The target, a Tsi6 domain-containing protein, has the sequence: MSERLKLLESGKKRCDELLSKYPGSVALQSVAKQIEYLIELEQGIHSDRSRLKDITIGVLTAREIEQLDDDAAEIFYQIASASKVM

The starting design, a 93-residue minibinder, has the sequence: SPPLSPAEVERAVKKYGSQIKSVAERIKKGELTPKEMQEKLRSLRTEILSLGSAEVVEQLLALLRELEKEASGDALEFVQRLIRQSEFFLEPQ

A model of the two together, with the target as the first chain:
Amino acid sequence: MSERLKLLESGKKRCDELLSKYPGSVALQSVAKQIEYLIELEQGIHSDRSRLKDITIGVLTAREIEQLDDDAAEIFYQIASASKVM
Amino acid sequence: SPPLSPAEVERAVKKYGSQIKSVAERIKKGELTPKEMQEKLRSLRTEILSLGSAEVVEQLLALLRELEKEASGDALEFVQRLIRQSEFFLEPQ
Repeated sequence: MSERLKLLESGKKRCDELLSKYPGSVALQSVAKQIEYLIELEQGIHSDRSRLKDITIGVLTAREIEQLDDDAAEIFYQIASASKVM
Repeated sequence: SPPLSPAEVERAVKKYGSQIKSVAERIKKGELTPKEMQEKLRSLRTEILSLGSAEVVEQLLALLRELEKEASGDALEFVQRLIRQSEFFLEPQ
């Protein structure tokens, strides 16, 4: 398992935990969907790179998620940064 | 909510700019444990972002980039994490 895939799966797990606490959070729902897209791309399930420019994980984290859980936010920032070079 | 006035922006930049410099200096001197460093980083991020002010974040980012030029080790990591957060905050949605 690649280091990037380990990071993405860690973020998915943390995002799911946060969604159990804040099930109505549109930001967390969006981050979860975006991480899943990145996981599927990294695993080679698909090869559609055109949506990478539409990743908003970083901005959603800084504006919406940081005040909920700043340790999770750090993981999401790392994922946002990784997505820029995928 | 209404944007911060120029005076409020100036006060916030001075306040948080001083705190950032102080924490970076304490890290450089080895005065903070990794746990204390993480707690200071968390507190600063939360307070700065809760202002909701792009102008404050932009001015603090300029300070952070100057600090980055001279920082090393754990102080560099501290500064770079604040930079990363600030850059994402300023990205258009």

The site lies on the target's helices. Target residues G58, V59, A62, Y77 and A80 form a largely nonpolar patch, accompanied by acidic E66, D70, D71 and E74 and basic R63 and K84. The binder meets it with helix 2, helix 4 and its C-terminal loop. Every structure and effect described here comes from a prediction model, and real binding may differ. Each mutant is made from, and compared with, the best design so far, called the parent.

The first mutant carries R42Y and Q85H. On binder helix 2, R42 forms salt bridges with target D70 and D71, while Q85 on helix 4 rests against target Y77. Predicted affinity rises, and this mutant becomes the parent. Y42 lies against D70 without the salt bridges, and H85 stays on Y77. A histidine ring may suit that aromatic neighbor, but either mutation could be responsible.

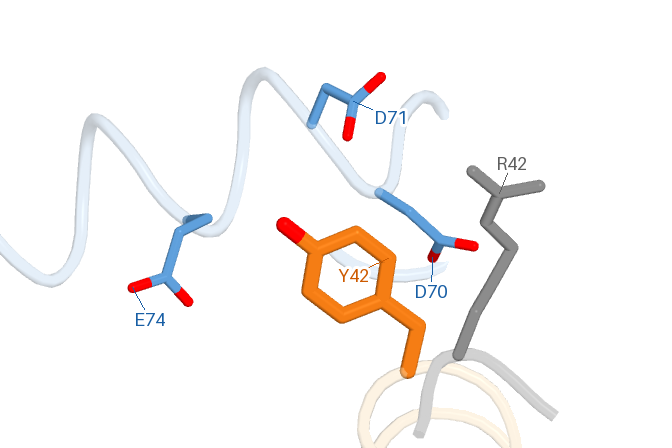
R42Y beside target D70, D71 and E74, with the old side chain gray, the new one orange and target residues blue. Each close-up shows one of several predicted models, with close polar atoms joined by dashes; the text counts only contacts that most of the models share.

Next come R45K and F88L. Binder R45, on helix 2, pairs with target E66 and E74 and hydrogen-bonds to the D70 backbone. F88, on helix 4, touches target G58, Y77, A80 and K84. The mutant scores far below the parent and has no reliable placement on the target. Lysine may not reproduce arginine's spread of hydrogen bonds, and leucine may cover too little surface.

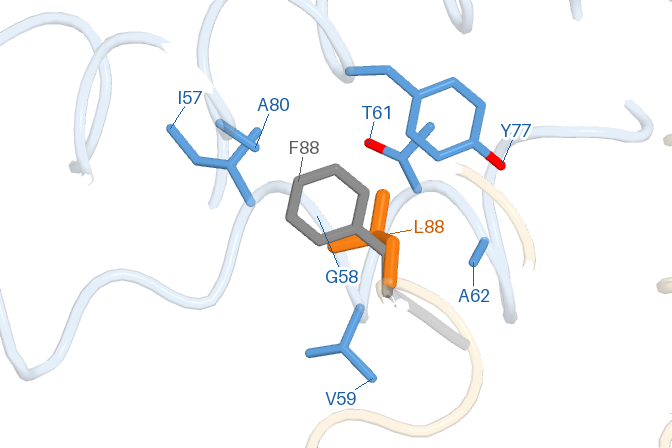
F88L overlaid on the parent's pose, near target G58, Y77 and A80.

F88I changes the same phenylalanine, together with Q93Y at the binder's C-terminus, where glutamine touches target V59. Computed binding goes down sharply, and the model cannot settle on a complex. Branched isoleucine may be a poor stand-in for a flat ring, though Y93 could share the blame.

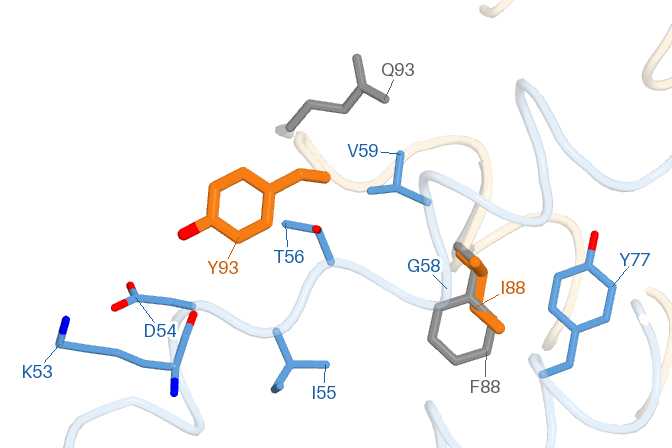
Q93Y and F88I overlaid on the parent's pose, near target T56, G58, V59 and Y77.

F88E and F89S replace adjacent rings on helix 4. Beside F88 on the nonpolar patch, F89 lies against target A62 and R63, with a backbone hydrogen bond to R63. This is a much poorer predicted binder, with no dependable pose. Two polar side chains probably forfeit much of the hydrophobic burial.

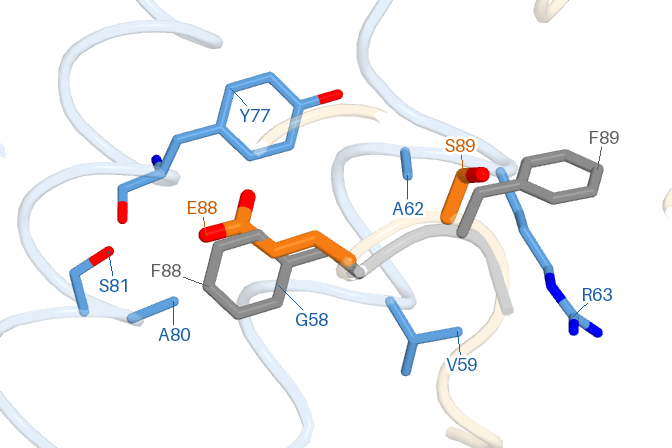
F88E and F89S overlaid on the parent's pose, near target G58, A62, R63 and Y77.

R45Y removes the arginine that bridges target E66 and E74, and H85M replaces the histidine on target Y77. Predicted affinity is about unchanged, so the parent stays. The binder sits differently, however: Y45 hydrogen-bonds to target T56 and touches L60, while M85 meets target D54 and T56. The tie therefore says little about how these residues would fit the parent's arrangement.

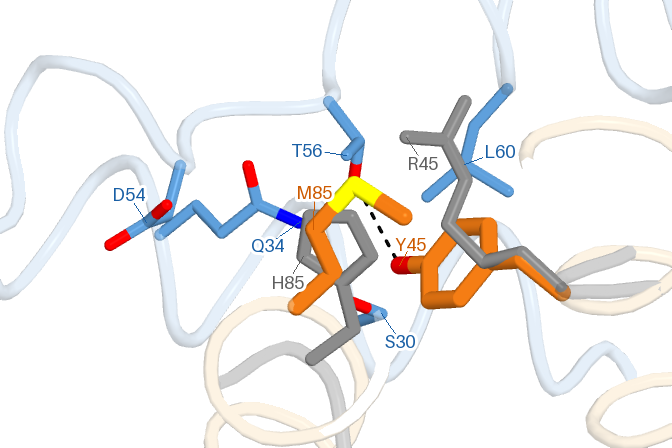
R45Y and H85M near target D54, T56 and L60, with the parent overlaid on the mutant's pose.

L49F alters a helix 2 leucine that touches target A62. Predicted affinity is much higher, and the mutation is carried forward. F49 reaches both A62 and E66, binder T46 gains a backbone hydrogen bond with E66, and F88 loses touch with target K84. The larger ring probably fills space that leucine leaves open.

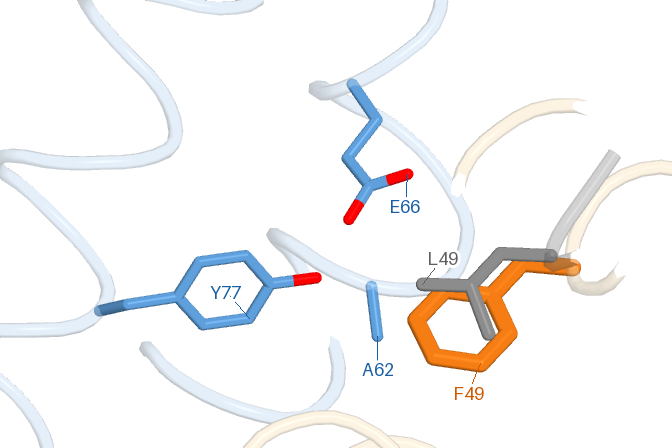
L49F beside target A62, E66 and Y77.

F89K replaces the ring on target A62 and R63, while E91L removes the binder loop's salt bridge to target K84. Predicted affinity falls steeply, leaving no trustworthy pose. Lysine near R63 may be repelled, and leucine cannot pair with K84, so both mutations are plausible causes.

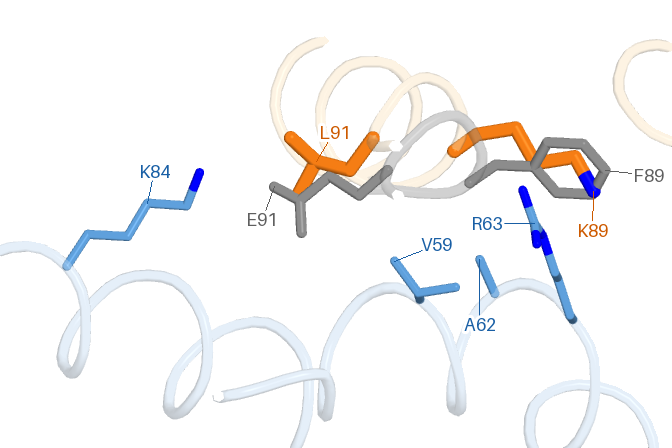
F89K and E91L with target V59, A62, R63 and K84.

Y42R restores the starting arginine where tyrosine touches target D70 and hydrogen-bonds to D71. With it comes R84T, at a helix 4 position that only grazes target S81. The mutant scores above the parent and replaces it. R42 regains both salt bridges and also touches target E74, while binder R45 and T46 lose some polar contacts. Arginine seems well matched to this acidic cluster, but its effect cannot be separated from that of T84, which still only brushes S81.

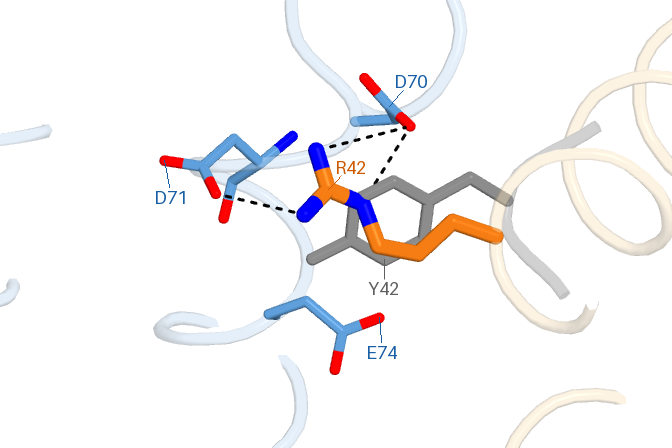
Y42R beside target D70, D71 and E74.

R45M and F49Y both alter helix 2, where R45 pairs with target E66 and E74 and F49 covers target A62. Computed binding goes far down, and the binder's position becomes uncertain. Methionine has no charge to offer the glutamates, and tyrosine's hydroxyl may be awkward to bury.

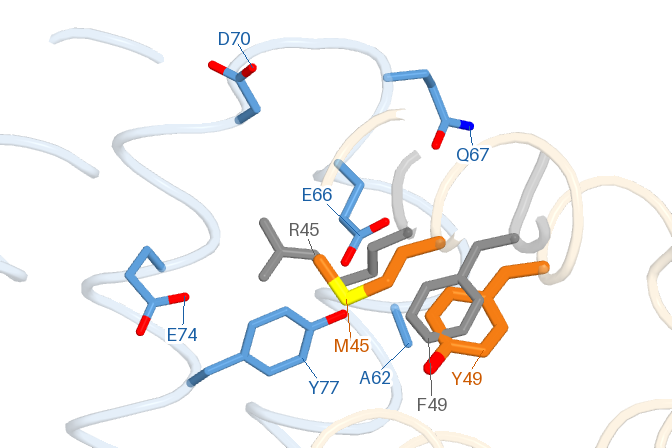
R45M and F49Y with target A62, E66, E74 and Y77.

R45Y returns, now with R81N on helix 4. Both arginines form salt bridges to target E74. The result is a far poorer predicted binder that the model cannot place with confidence. Stripping two positive partners from the acidic cluster is a likely reason.

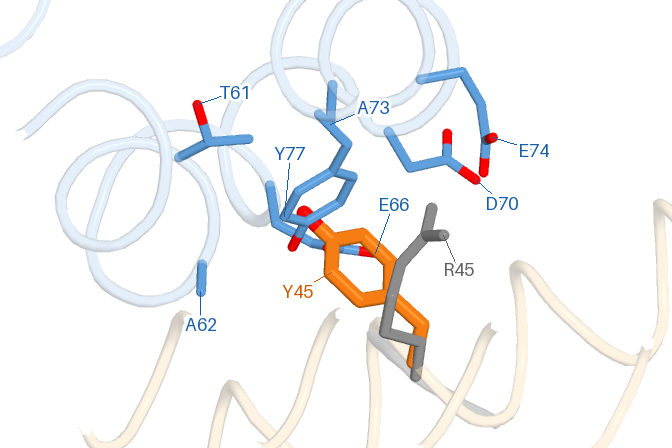
R45Y overlaid on the parent's pose, near target E66, D70, E74 and Y77.

H85R changes only the histidine resting on target Y77. Predicted affinity is much lower. R85 still touches Y77 and adds a salt bridge to target E74, while packing shifts elsewhere, with losses at binder R42 and T46 and gains at F49 and F88. These contacts do not explain so large a drop, and they show that an added salt bridge need not improve a design.

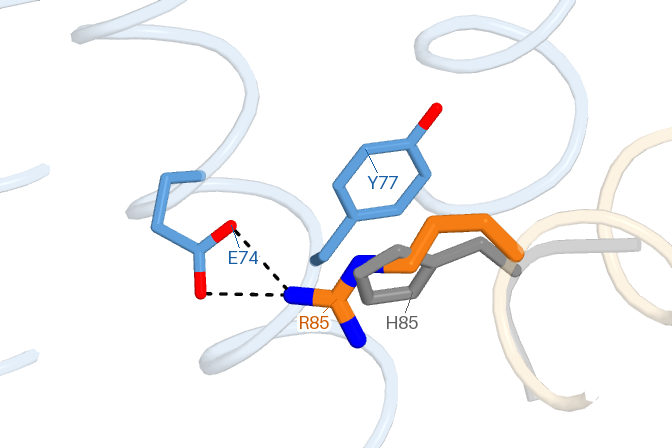
H85R beside target E74 and Y77.

H85Y and F88V change two binder residues that share target Y77. This mutant scores far below the parent, with no well-defined complex. Valine is probably too short to span target G58, Y77 and A80, and the bulkier Y85 may also contribute.

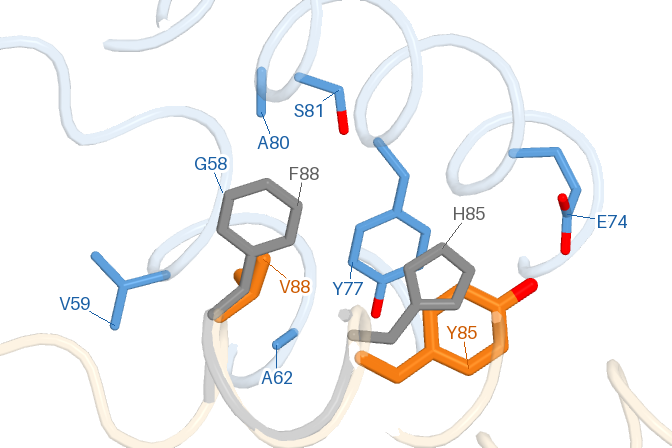
F88V and H85Y overlaid on the parent's pose, near target G58, E74, Y77 and A80.

F88L is now paired with F89Y. In the parent, F88 touches target G58, Y77 and A80, and F89 touches target A62 and R63. Predicted affinity falls a long way. Y89 keeps the phenylalanine's contacts, whereas L88 no longer reaches A80. That hints at an underfilled patch, although a cost from the new hydroxyl cannot be excluded.

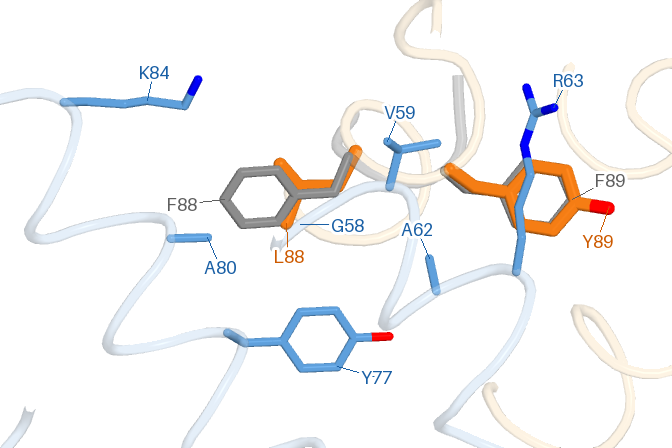
F88L and F89Y with target G58, A62, R63, Y77 and A80.

R45T and E91I replace the binder's salt-bridge partners for target E66 and E74 and for target K84, respectively. Computed binding goes down heavily, and no convincing pose emerges. Losing charge pairing in two parts of the site may be the cause.

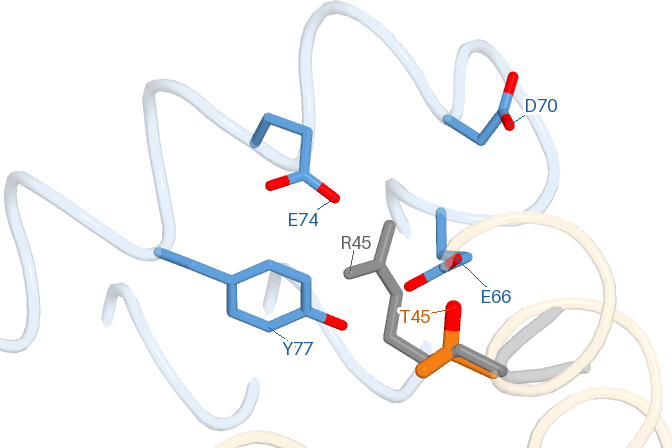
R45T overlaid on the parent's pose, near target E66, D70, E74 and Y77.

F88D, on its own, replaces the ring lying across target G58, Y77 and A80. Predicted affinity is far lower, and the bound arrangement is unresolved. Here the loss belongs to position 88 alone, probably because a small, charged aspartate covers little of the patch and is costly to remove from water.

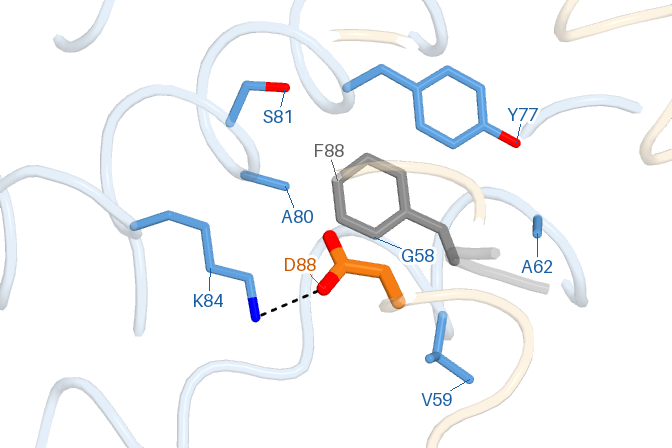
F88D with target G58, Y77, A80 and K84.

H85R is combined with F89W, changing the residue on target Y77 and the one on target A62 and R63. The mutant is a poorer predicted binder, and the parent is kept. R85 forms salt bridges with target E66 and E74, and W89 retains the phenylalanine's contacts, but binder R42 loses its salt bridge to target D71. The drop is smaller than with H85R alone, suggesting that the larger ring partly compensates in this setting.

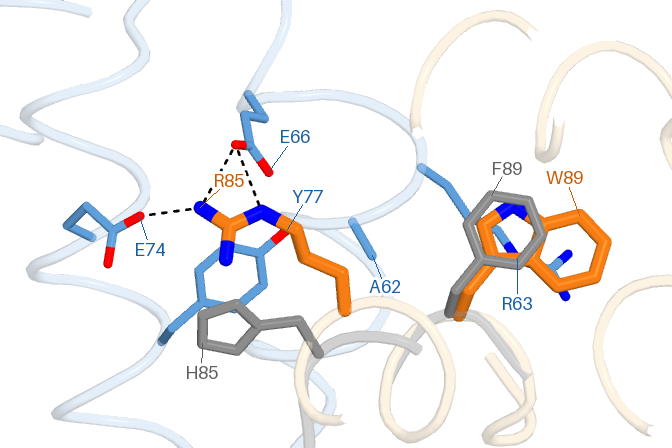
F89W and H85R with target A62, R63, E66, E74 and Y77.

The best design overall differs from the start by L49F, R84T and Q85H and is a far better predicted binder, with a confidently modelled interface. Its sequence is: SPPLSPAEVERAVKKYGSQIKSVAERIKKGELTPKEMQEKLRSLRTEIFSLGSAEVVEQLLALLRELEKEASGDALEFVQRLITHSEFFLEPQ

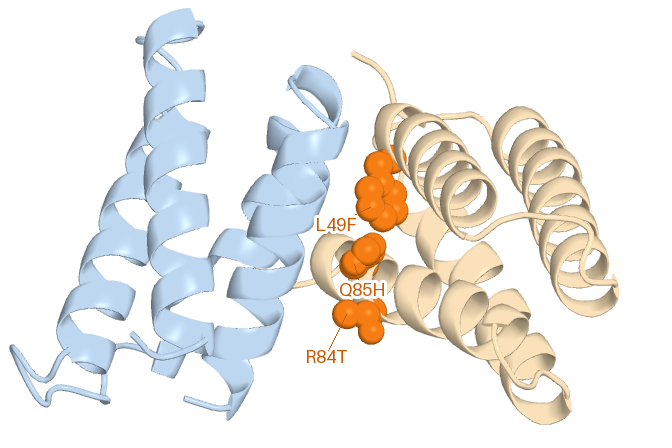
The final complex, with the target pale blue, the binder pale orange and side chains that differ from the start as orange spheres.

Against this target, the predictions favor aromatic rings over the nonpolar patch: binder F49 on target A62, F88 across G58, Y77 and A80, F89 on A62 and R63, and H85 on Y77. Single mutations support phenylalanine over leucine at 49, phenylalanine over aspartate at 88, and histidine over arginine at 85. The case for a ring at 89 rests on paired mutations.

Around those rings, the predictions favor complementary charges, with binder R42, R45 and R81 facing the target's acidic cluster and binder E91 facing target K84. This evidence also comes from pairs, and position 42 appears to accept tyrosine as well. The changes to avoid are smaller or charged residues at 88, serine or lysine at 89, arginine at 85, and combinations that disturb the salt bridges of R45, R81 or E91.